Q: The target is an acyltransferase from Treponema: MRSHRSEYKFKRIFIHFFRPLIENCVFISGFQRAKLFRLIGYKNIGKEVFLGCNAIVCKGVKIGKNCIVGAGSVVTKNLEENSVYAGVPAKKVGEHIL

The starting nanobody, numbered sequentially along its chain, is: QVQLVETGGGLVQAGGSLRLSCVASGGGSMILRMGWFRQAPGKERDFVAGIDLVFDRIYYQDSVKGRFTISRDNAKNTVYLQMNSLKPEDTAVYYCKARVFYTGGRPTVDDVWGRGTLVTVSS

Predicted complex (target, then binder):
């Protein structure tokens, strides 16, 4: 039980250290960026999501599957699945369906 | 604006092979999907094969599965359609289509078509 508080502090330091590296890395694809965010604890990001370079995802925001978020966007609200979003704040600009 | 140029069409005997290429050019954009459609005389334009370039998902019309292969060259913004075991019913104008995310100051998603390349398969 007490390891929960220590685990919380470690997760905060880990996220603080790695989050800017993931956000700003120009050598990874937006698909890889979304996967890394899920790995560090952003559980509300759906599968097969693309996060453009320097995209900011506010805490607690849900991003539906098969979404594309343009570079430099700021996601402040939940995003519908199968859609393309861009801007500050991010807004829907199109569909990502076959 | 993104422009698509198809090449590789021509006349071929039944059972033969052709390789189509579609080169996308233009700045300020991210191409989300590319694919091939075909239009036989007197018919509507039909889907043939497509690739989701973001997630590497590939789709085929049932009638071409096993005979046609779509592939990409990431460095060249080029998509290929390898057409094997061609039949006279494959005769059509083949069009390249792309769904493009324009990322400039006014972001938009649009569909872009090429001019088409004729494929004729003789008996």
């Amino acid at each position: 039980m007490r390891s929960h508080r220590s685990e919380y502090k470690f997760k905060r330091i880990f996220i603080h250290f790695f989050r800017p590296l993931i956000e700003n890395c120009v050598f990874i694809s937006g698909f890889q960026r979304a996967k890394l965010f899920r790995l560090i604890g952003y559980k509300n990001i759906g599968k097969e999501v693309f996060l453009g370079c320097n995209a900011i995802v506010c805490k607690g925001v849900k991003i539906g599957k098969n979404c594309i978020v343009g570079a430099g966007s700021v996601v402040t609200k939940n995003l519908e699945e199968n859609s393309v979003y861009a801007g500050v704040p991010a807004k829907k600009v199109g569909e990502h369906i076959l | 604006q993104v422009q698509l140029v198809e090449t590789g069409g021509g006349l071929v005997q039944a059972g033969g092979s052709l390789r189509l290429s579609c080169v996308a050019s233009g700045g300020g954009s991210m191409i989300l999907r590319m694919g091939w459609f075909r239009q036989a005389p007197g018919k509507e334009r039909d889907f043939v094969a497509g690739i989701d370039l973001v997630f590497d998902r590939i789709y085929y019309q049932d009638s071409v599965k096993g005979r046609f292969t779509i592939s990409r060259d990431n460095a060249k913004n080029t998509v290929y359609l390898q057409m094997n075991s061609l039949k006279p019913e494959d005769t059509a104008v083949y069009y390249c289509k792309a769904r493009v995310f324009y990322t400039g100051g006014r972001p938009t998603v649009d569909d872009v078509w090429g001019r088409g390349t004729l494929v004729t398969v003789s008996s």

A: All structures and binding effects here are computed estimates, untested by experiment.

Q: Rank the binder substitution D52Y against the starting design: which binds more strongly?

A: The starting design, by a wide predicted margin, so it remains the baseline. Its D52, in CDR2, hydrogen-bonds to target H96. Tyrosine replaces that small carboxylate with a bulky ring, and the variant has no reliable modeled pose. The ring may not fit these surroundings.

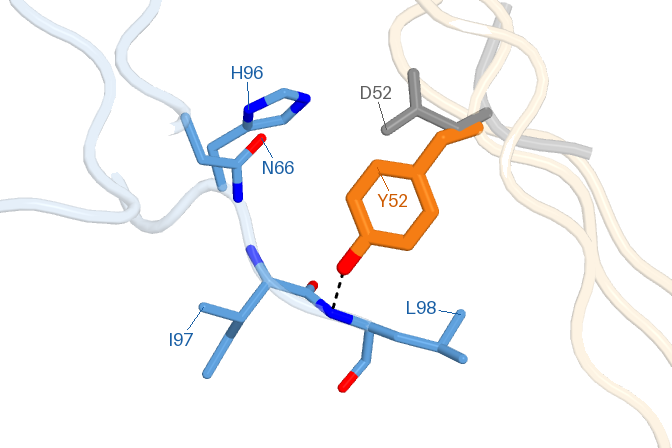
Binder D52Y near target N66, H96, I97 and L98, with the old side chain gray, the new one orange and the target's residues blue. Each close-up shows one of several predicted models, with close polar atoms joined by dashes; the text goes by what most predictions agree on, which may be fewer bonds.

Q: What's the effect of R106P on binding?

A: Neutral, as predicted. Neither residue at this CDR3 position keeps a contact with the target. The binder's neighboring P107 gains one with target V93, without evident benefit, so R106 stays.

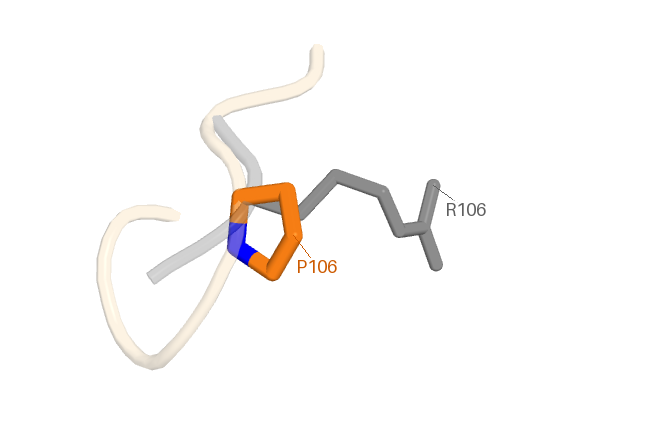
Binder R106P, with no target residue close enough to show.

Q: Is it true, as my colleague thinks, that I31L with D52Y binds more poorly than the baseline?

A: Yes, predicted binding is far poorer. Binder I31, in CDR1, has no consistent target contact, and the variant cannot be placed with confidence. D52Y does that alone, so I31L evidently offers no rescue.

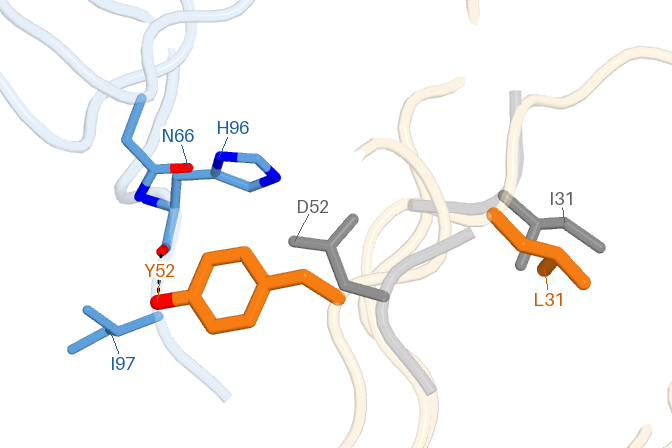
Binder D52Y and I31L, with target N66, H96 and I97.

Q: Which binds more strongly, the baseline or a variant with D52N and R106Y?

A: The baseline is predicted to be much stronger. The variant finds no convincing pose. Asparagine is nearly aspartate's size but neutral, so losing the charge beside target H96 may matter, though the new tyrosine at binder position 106 could also be responsible.

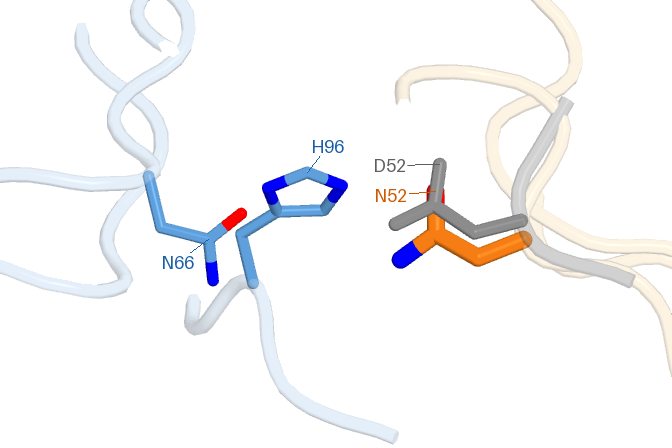
Binder D52N beside target N66 and H96.

Q: What do L32Q and R33T together do to binding?

A: Positive, in the prediction, and this becomes the baseline. In CDR1, Q32 keeps leucine's packing against target I68 and H96, adding hydrogen bonds to H96 and the E95 backbone. The shorter T33 still touches target L98 but gives up arginine's packing and backbone hydrogen bond with I97. Binder M30, V54 and F55 also gain contacts with target I68, H96 and N66, respectively. This variant alone cannot tell us which substitution helps.

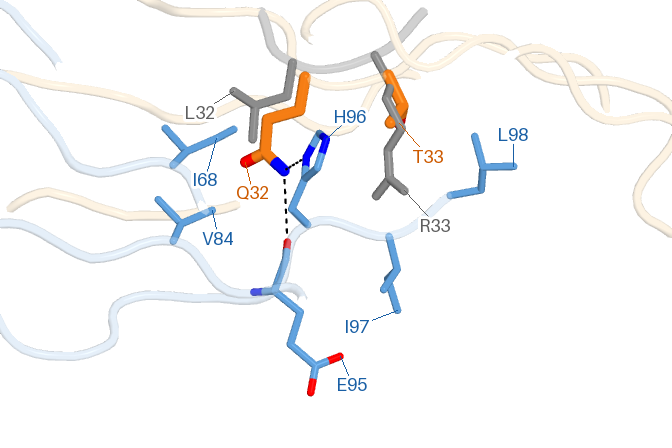
Binder L32Q and R33T, with target I68, V84 and E95 through L98.

Q: My colleague expects D52Y with Y59K to weaken binding. Does it?

A: Yes, greatly, according to the prediction. In the baseline's CDR2, D52 packs against and hydrogen-bonds to target H96, while Y59 rests on target L98. The variant has no trustworthy pose, so contacts cannot apportion the loss.

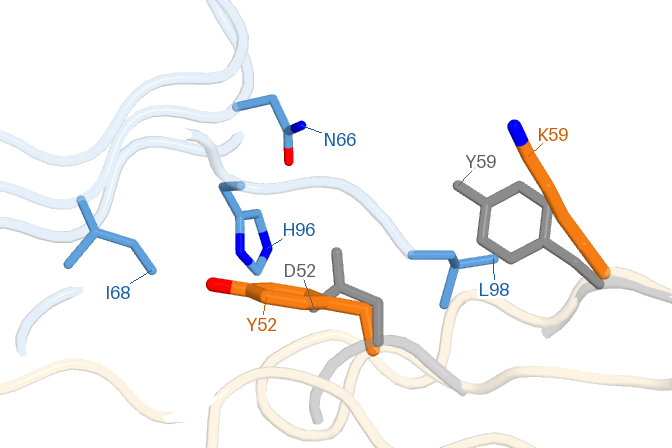
Binder D52Y and Y59K, overlaid on the earlier design's pose near target N66, I68, H96 and L98.

Q: How does the reversal Q32L rank against the baseline?

A: They look equivalent in predicted binding, so Q32 stays. Leucine retains the packing against target I68 and H96 without glutamine's hydrogen bonds. Binder R99 gains a hydrogen bond to the target's E95 backbone, while binder M30 and F55 lose some packing. This variant is the starting design plus R33T, which points to threonine as the source of the earlier gain.

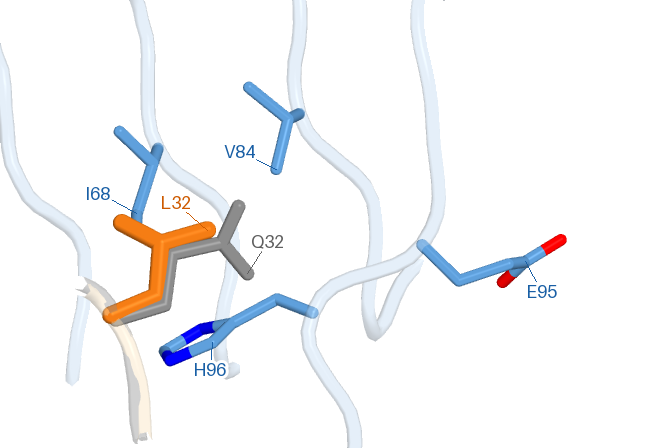
Binder Q32L among target I68, V84, E95 and H96.

Q: What's the effect of combining D52Y with R106P?

A: Strongly negative, as modeled, with no dependable pose. R106P was neutral on the starting design, so suspicion falls on replacing the aspartate that bonds to target H96.

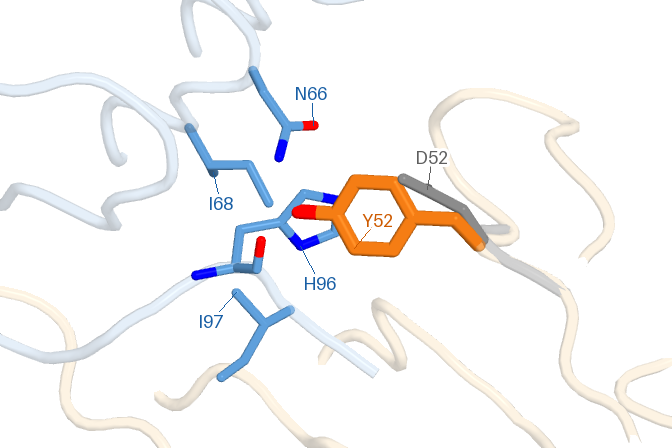
Binder D52Y, superimposed on the earlier design's pose beside target N66, I68, H96 and I97.

Q: Is D52Y alone also poorer than this baseline, as my colleague suspects?

A: Yes, its predicted binding is far weaker, and its placement is again uncertain. A binder carrying Q32, T33 and Y59 apparently cannot trade the hydrogen bond to target H96 for a large ring.

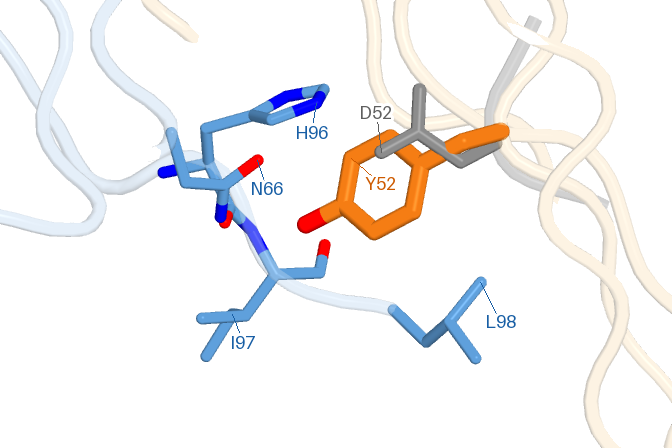
Binder D52Y, laid onto the earlier design's pose near target N66, H96, I97 and L98.

Q: Rank T33R with F101L against the baseline.

A: The baseline is predicted to bind far more strongly. The variant has no credible pose. T33R undoes the apparently helpful threonine beside target L98, and F101L removes a CDR3 ring lying across target I68, G70, V84 and A86. Leucine may cover that nonpolar patch less well, but either substitution could contribute.

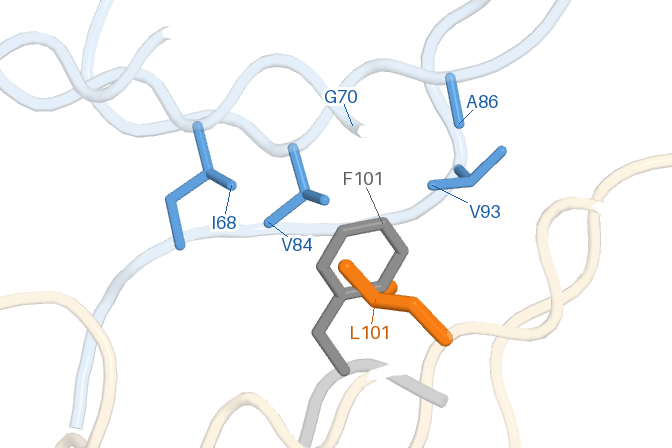
Binder F101L at target I68, G70, V84, A86 and V93.

Q: How do F55L and R57H affect binding?

A: Negatively, and the predicted loss is large. In CDR2, F55 nestles among target F31, E48, V49, F50, N66 and H96, while R57 forms a salt bridge with target E48 and a hydrogen bond with N66. Leucine offers less surface, and histidine is shorter than arginine and mostly uncharged. Either could explain why no reliable pose emerges.

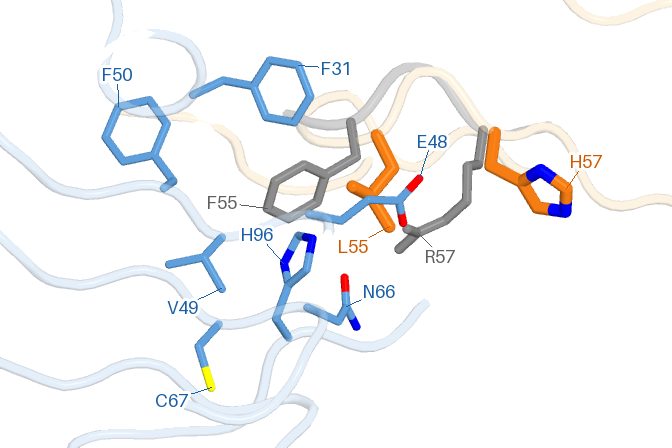
Binder F55L and R57H, overlaid on the earlier design's pose, with target residues including F31, E48, F50 and N66.

Q: My colleague thinks R57K with F101W binds more poorly. Is that so?

A: Yes, much more poorly in the prediction, which cannot settle on a pose. Lysine keeps the charge facing target E48 but lacks arginine's branched hydrogen-bonding group. Tryptophan stays aromatic but may be too large for the patch around target I68 and V84. Their effects cannot be separated here.

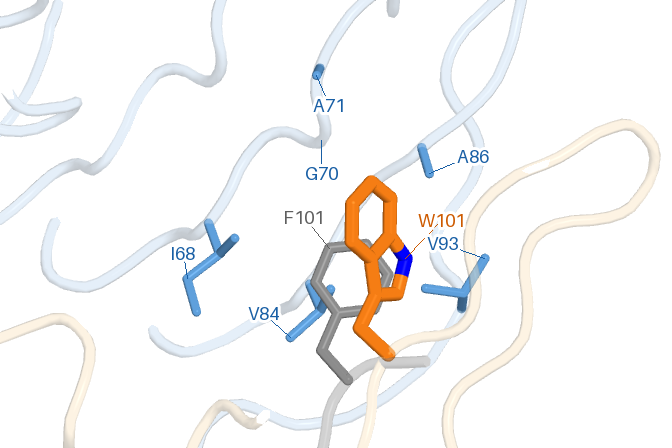
Binder F101W at target I68, G70, A71, V84, A86 and V93.

Q: Which is stronger, I58E or the baseline?

A: The baseline, by a large computed margin. Binder I58 has no lasting target contact, so contacts do not explain why the variant loses a dependable pose. A charge here might disturb the structure supporting CDR2.

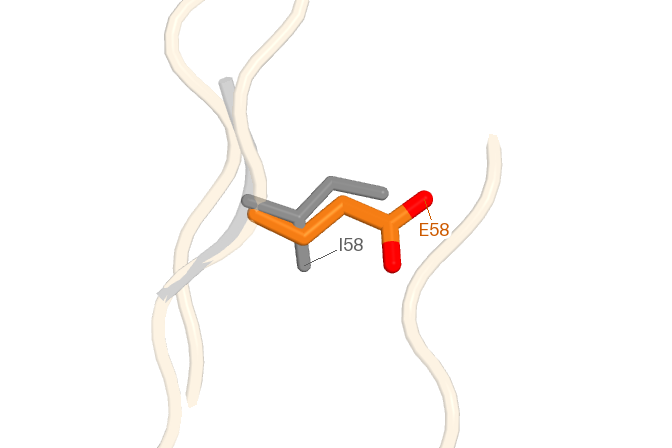
Binder I58E, laid onto the earlier design's pose, with no target residue near enough to draw.

Q: What's the effect of Q32L together with Y59K?

A: Positive, by prediction, and both enter the baseline. L32 keeps the packing against target I68 and H96 but drops glutamine's hydrogen bonds, and K59 touches target L98 as tyrosine did. Binder M30, F55 and R99 lose some packing, so contacts do not explain the gain. Since Q32L alone was neutral, Y59K appears to help in this setting.

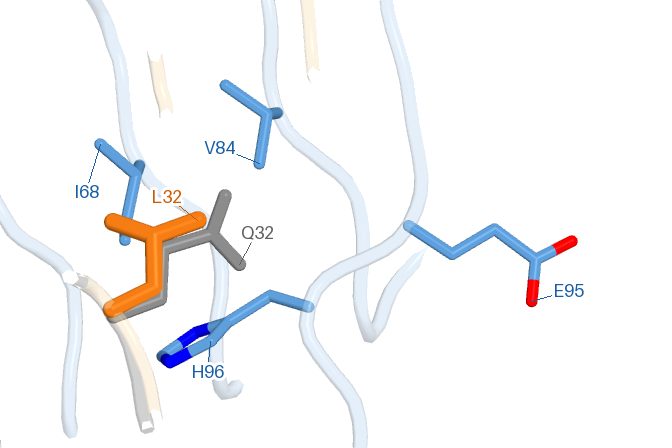
Binder Q32L beside target I68, V84, E95 and H96.

Q: My colleague expects D52Y to bind more poorly than this baseline. Do you agree?

A: No, it is predicted to bind more strongly, and it becomes the baseline. Y52 exchanges the hydrogen bond to target H96 for packing along H96, I97 and L98. The binder's framework F47 now reaches target L98, and binder F55 and R99 regain contact with target N66 and I97, respectively.

The surroundings seem decisive. The earlier D52Y and Y59K variant differs from this one only in having Q32, so leucine there matters, perhaps because glutamine's hydrogen bonds hold target H96 in a way that hinders the ring. Yet L32 did not suffice in the starting design, suggesting that T33, K59 or both are also needed.

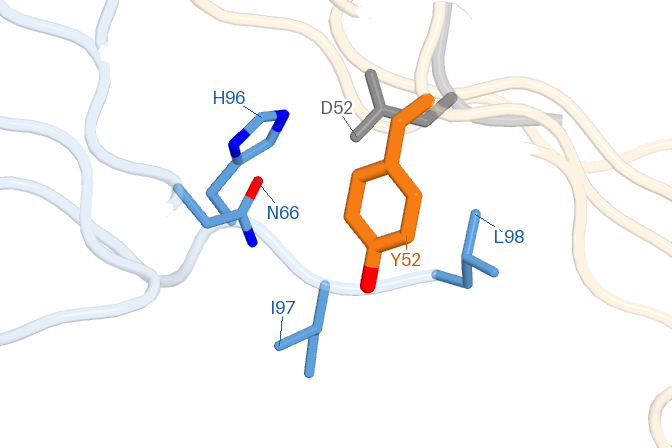
Binder D52Y alongside target N66, H96, I97 and L98.

Q: Rank Y52T against that baseline.

A: The baseline is predicted to be stronger, so Y52 stays. Threonine touches target L98 but no longer H96 or I97, probably because it is too short. Binder F47, F55 and R99 also lose their respective contacts with target L98, F50 and I97.

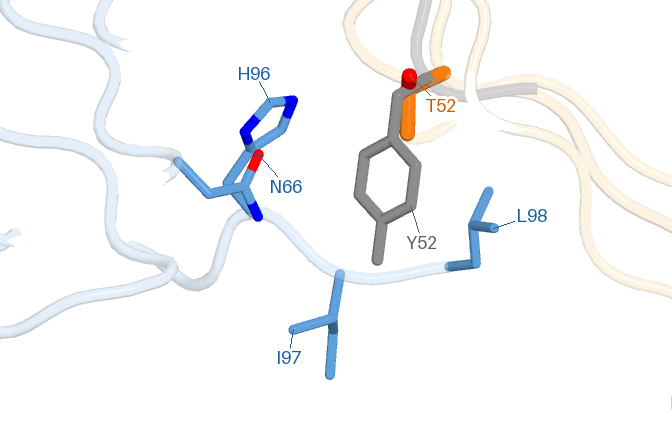
Binder Y52T near target N66, H96, I97 and L98.

Q: What's the effect of F55N with P107I?

A: Negative, as computed. N55 hydrogen-bonds to target E48 but gives up phenylalanine's broad packing, and binder R57 loses its salt bridge to that glutamate. In CDR3, I107 keeps proline's contact with target A86 and adds V93. The missing ring is the likelier cause, though neither substitution is tested alone.

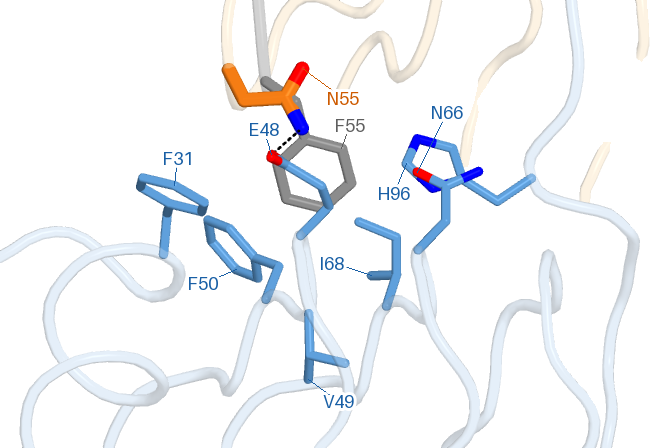
Binder F55N among target F31, E48, V49, F50, N66, I68 and H96.

Q: Which design comes out best overall?

A: The one carrying R33T, D52Y and Y59K. It has a confidently modeled interface and is predicted to bind far better than the start: QVQLVETGGGLVQAGGSLRLSCVASGGGSMILTMGWFRQAPGKERDFVAGIYLVFDRIKYQDSVKGRFTISRDNAKNTVYLQMNSLKPEDTAVYYCKARVFYTGGRPTVDDVWGRGTLVTVSS

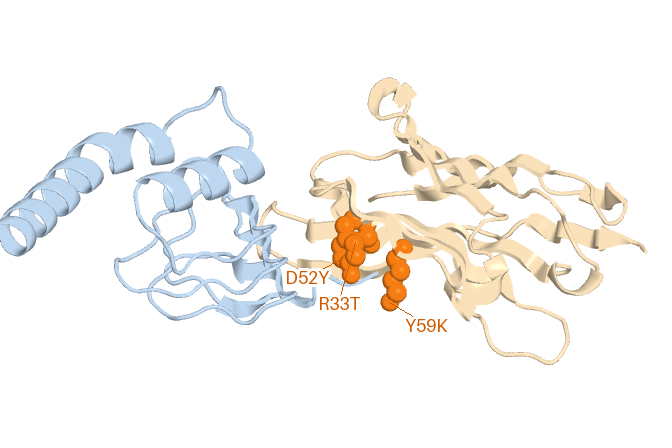
The final complex, with the target pale blue, the binder pale orange and side chains that differ from the start as orange spheres.

Q: What does this target want from a binder?

A: The predictions favor packing along the target's H96 to L98 tail, using binder L32, a small T33, an aromatic Y52 and K59, supported by F47 and R99. These work as a set: tyrosine at 52 helps only in the design carrying L32, T33 and K59 together, and aspartate fares better in the other backgrounds tried.

They also favor keeping binder F55 against the patch around target F31 and F50, binder R57 paired with target E48 and N66, and binder F101 across target I68, G70, V84 and A86, although that evidence comes from paired substitutions. They disfavor combining Q32 with Y52, shrinking Y52 to threonine, and putting glutamate at binder position 58, even though the isoleucine there makes no regular contact with the target.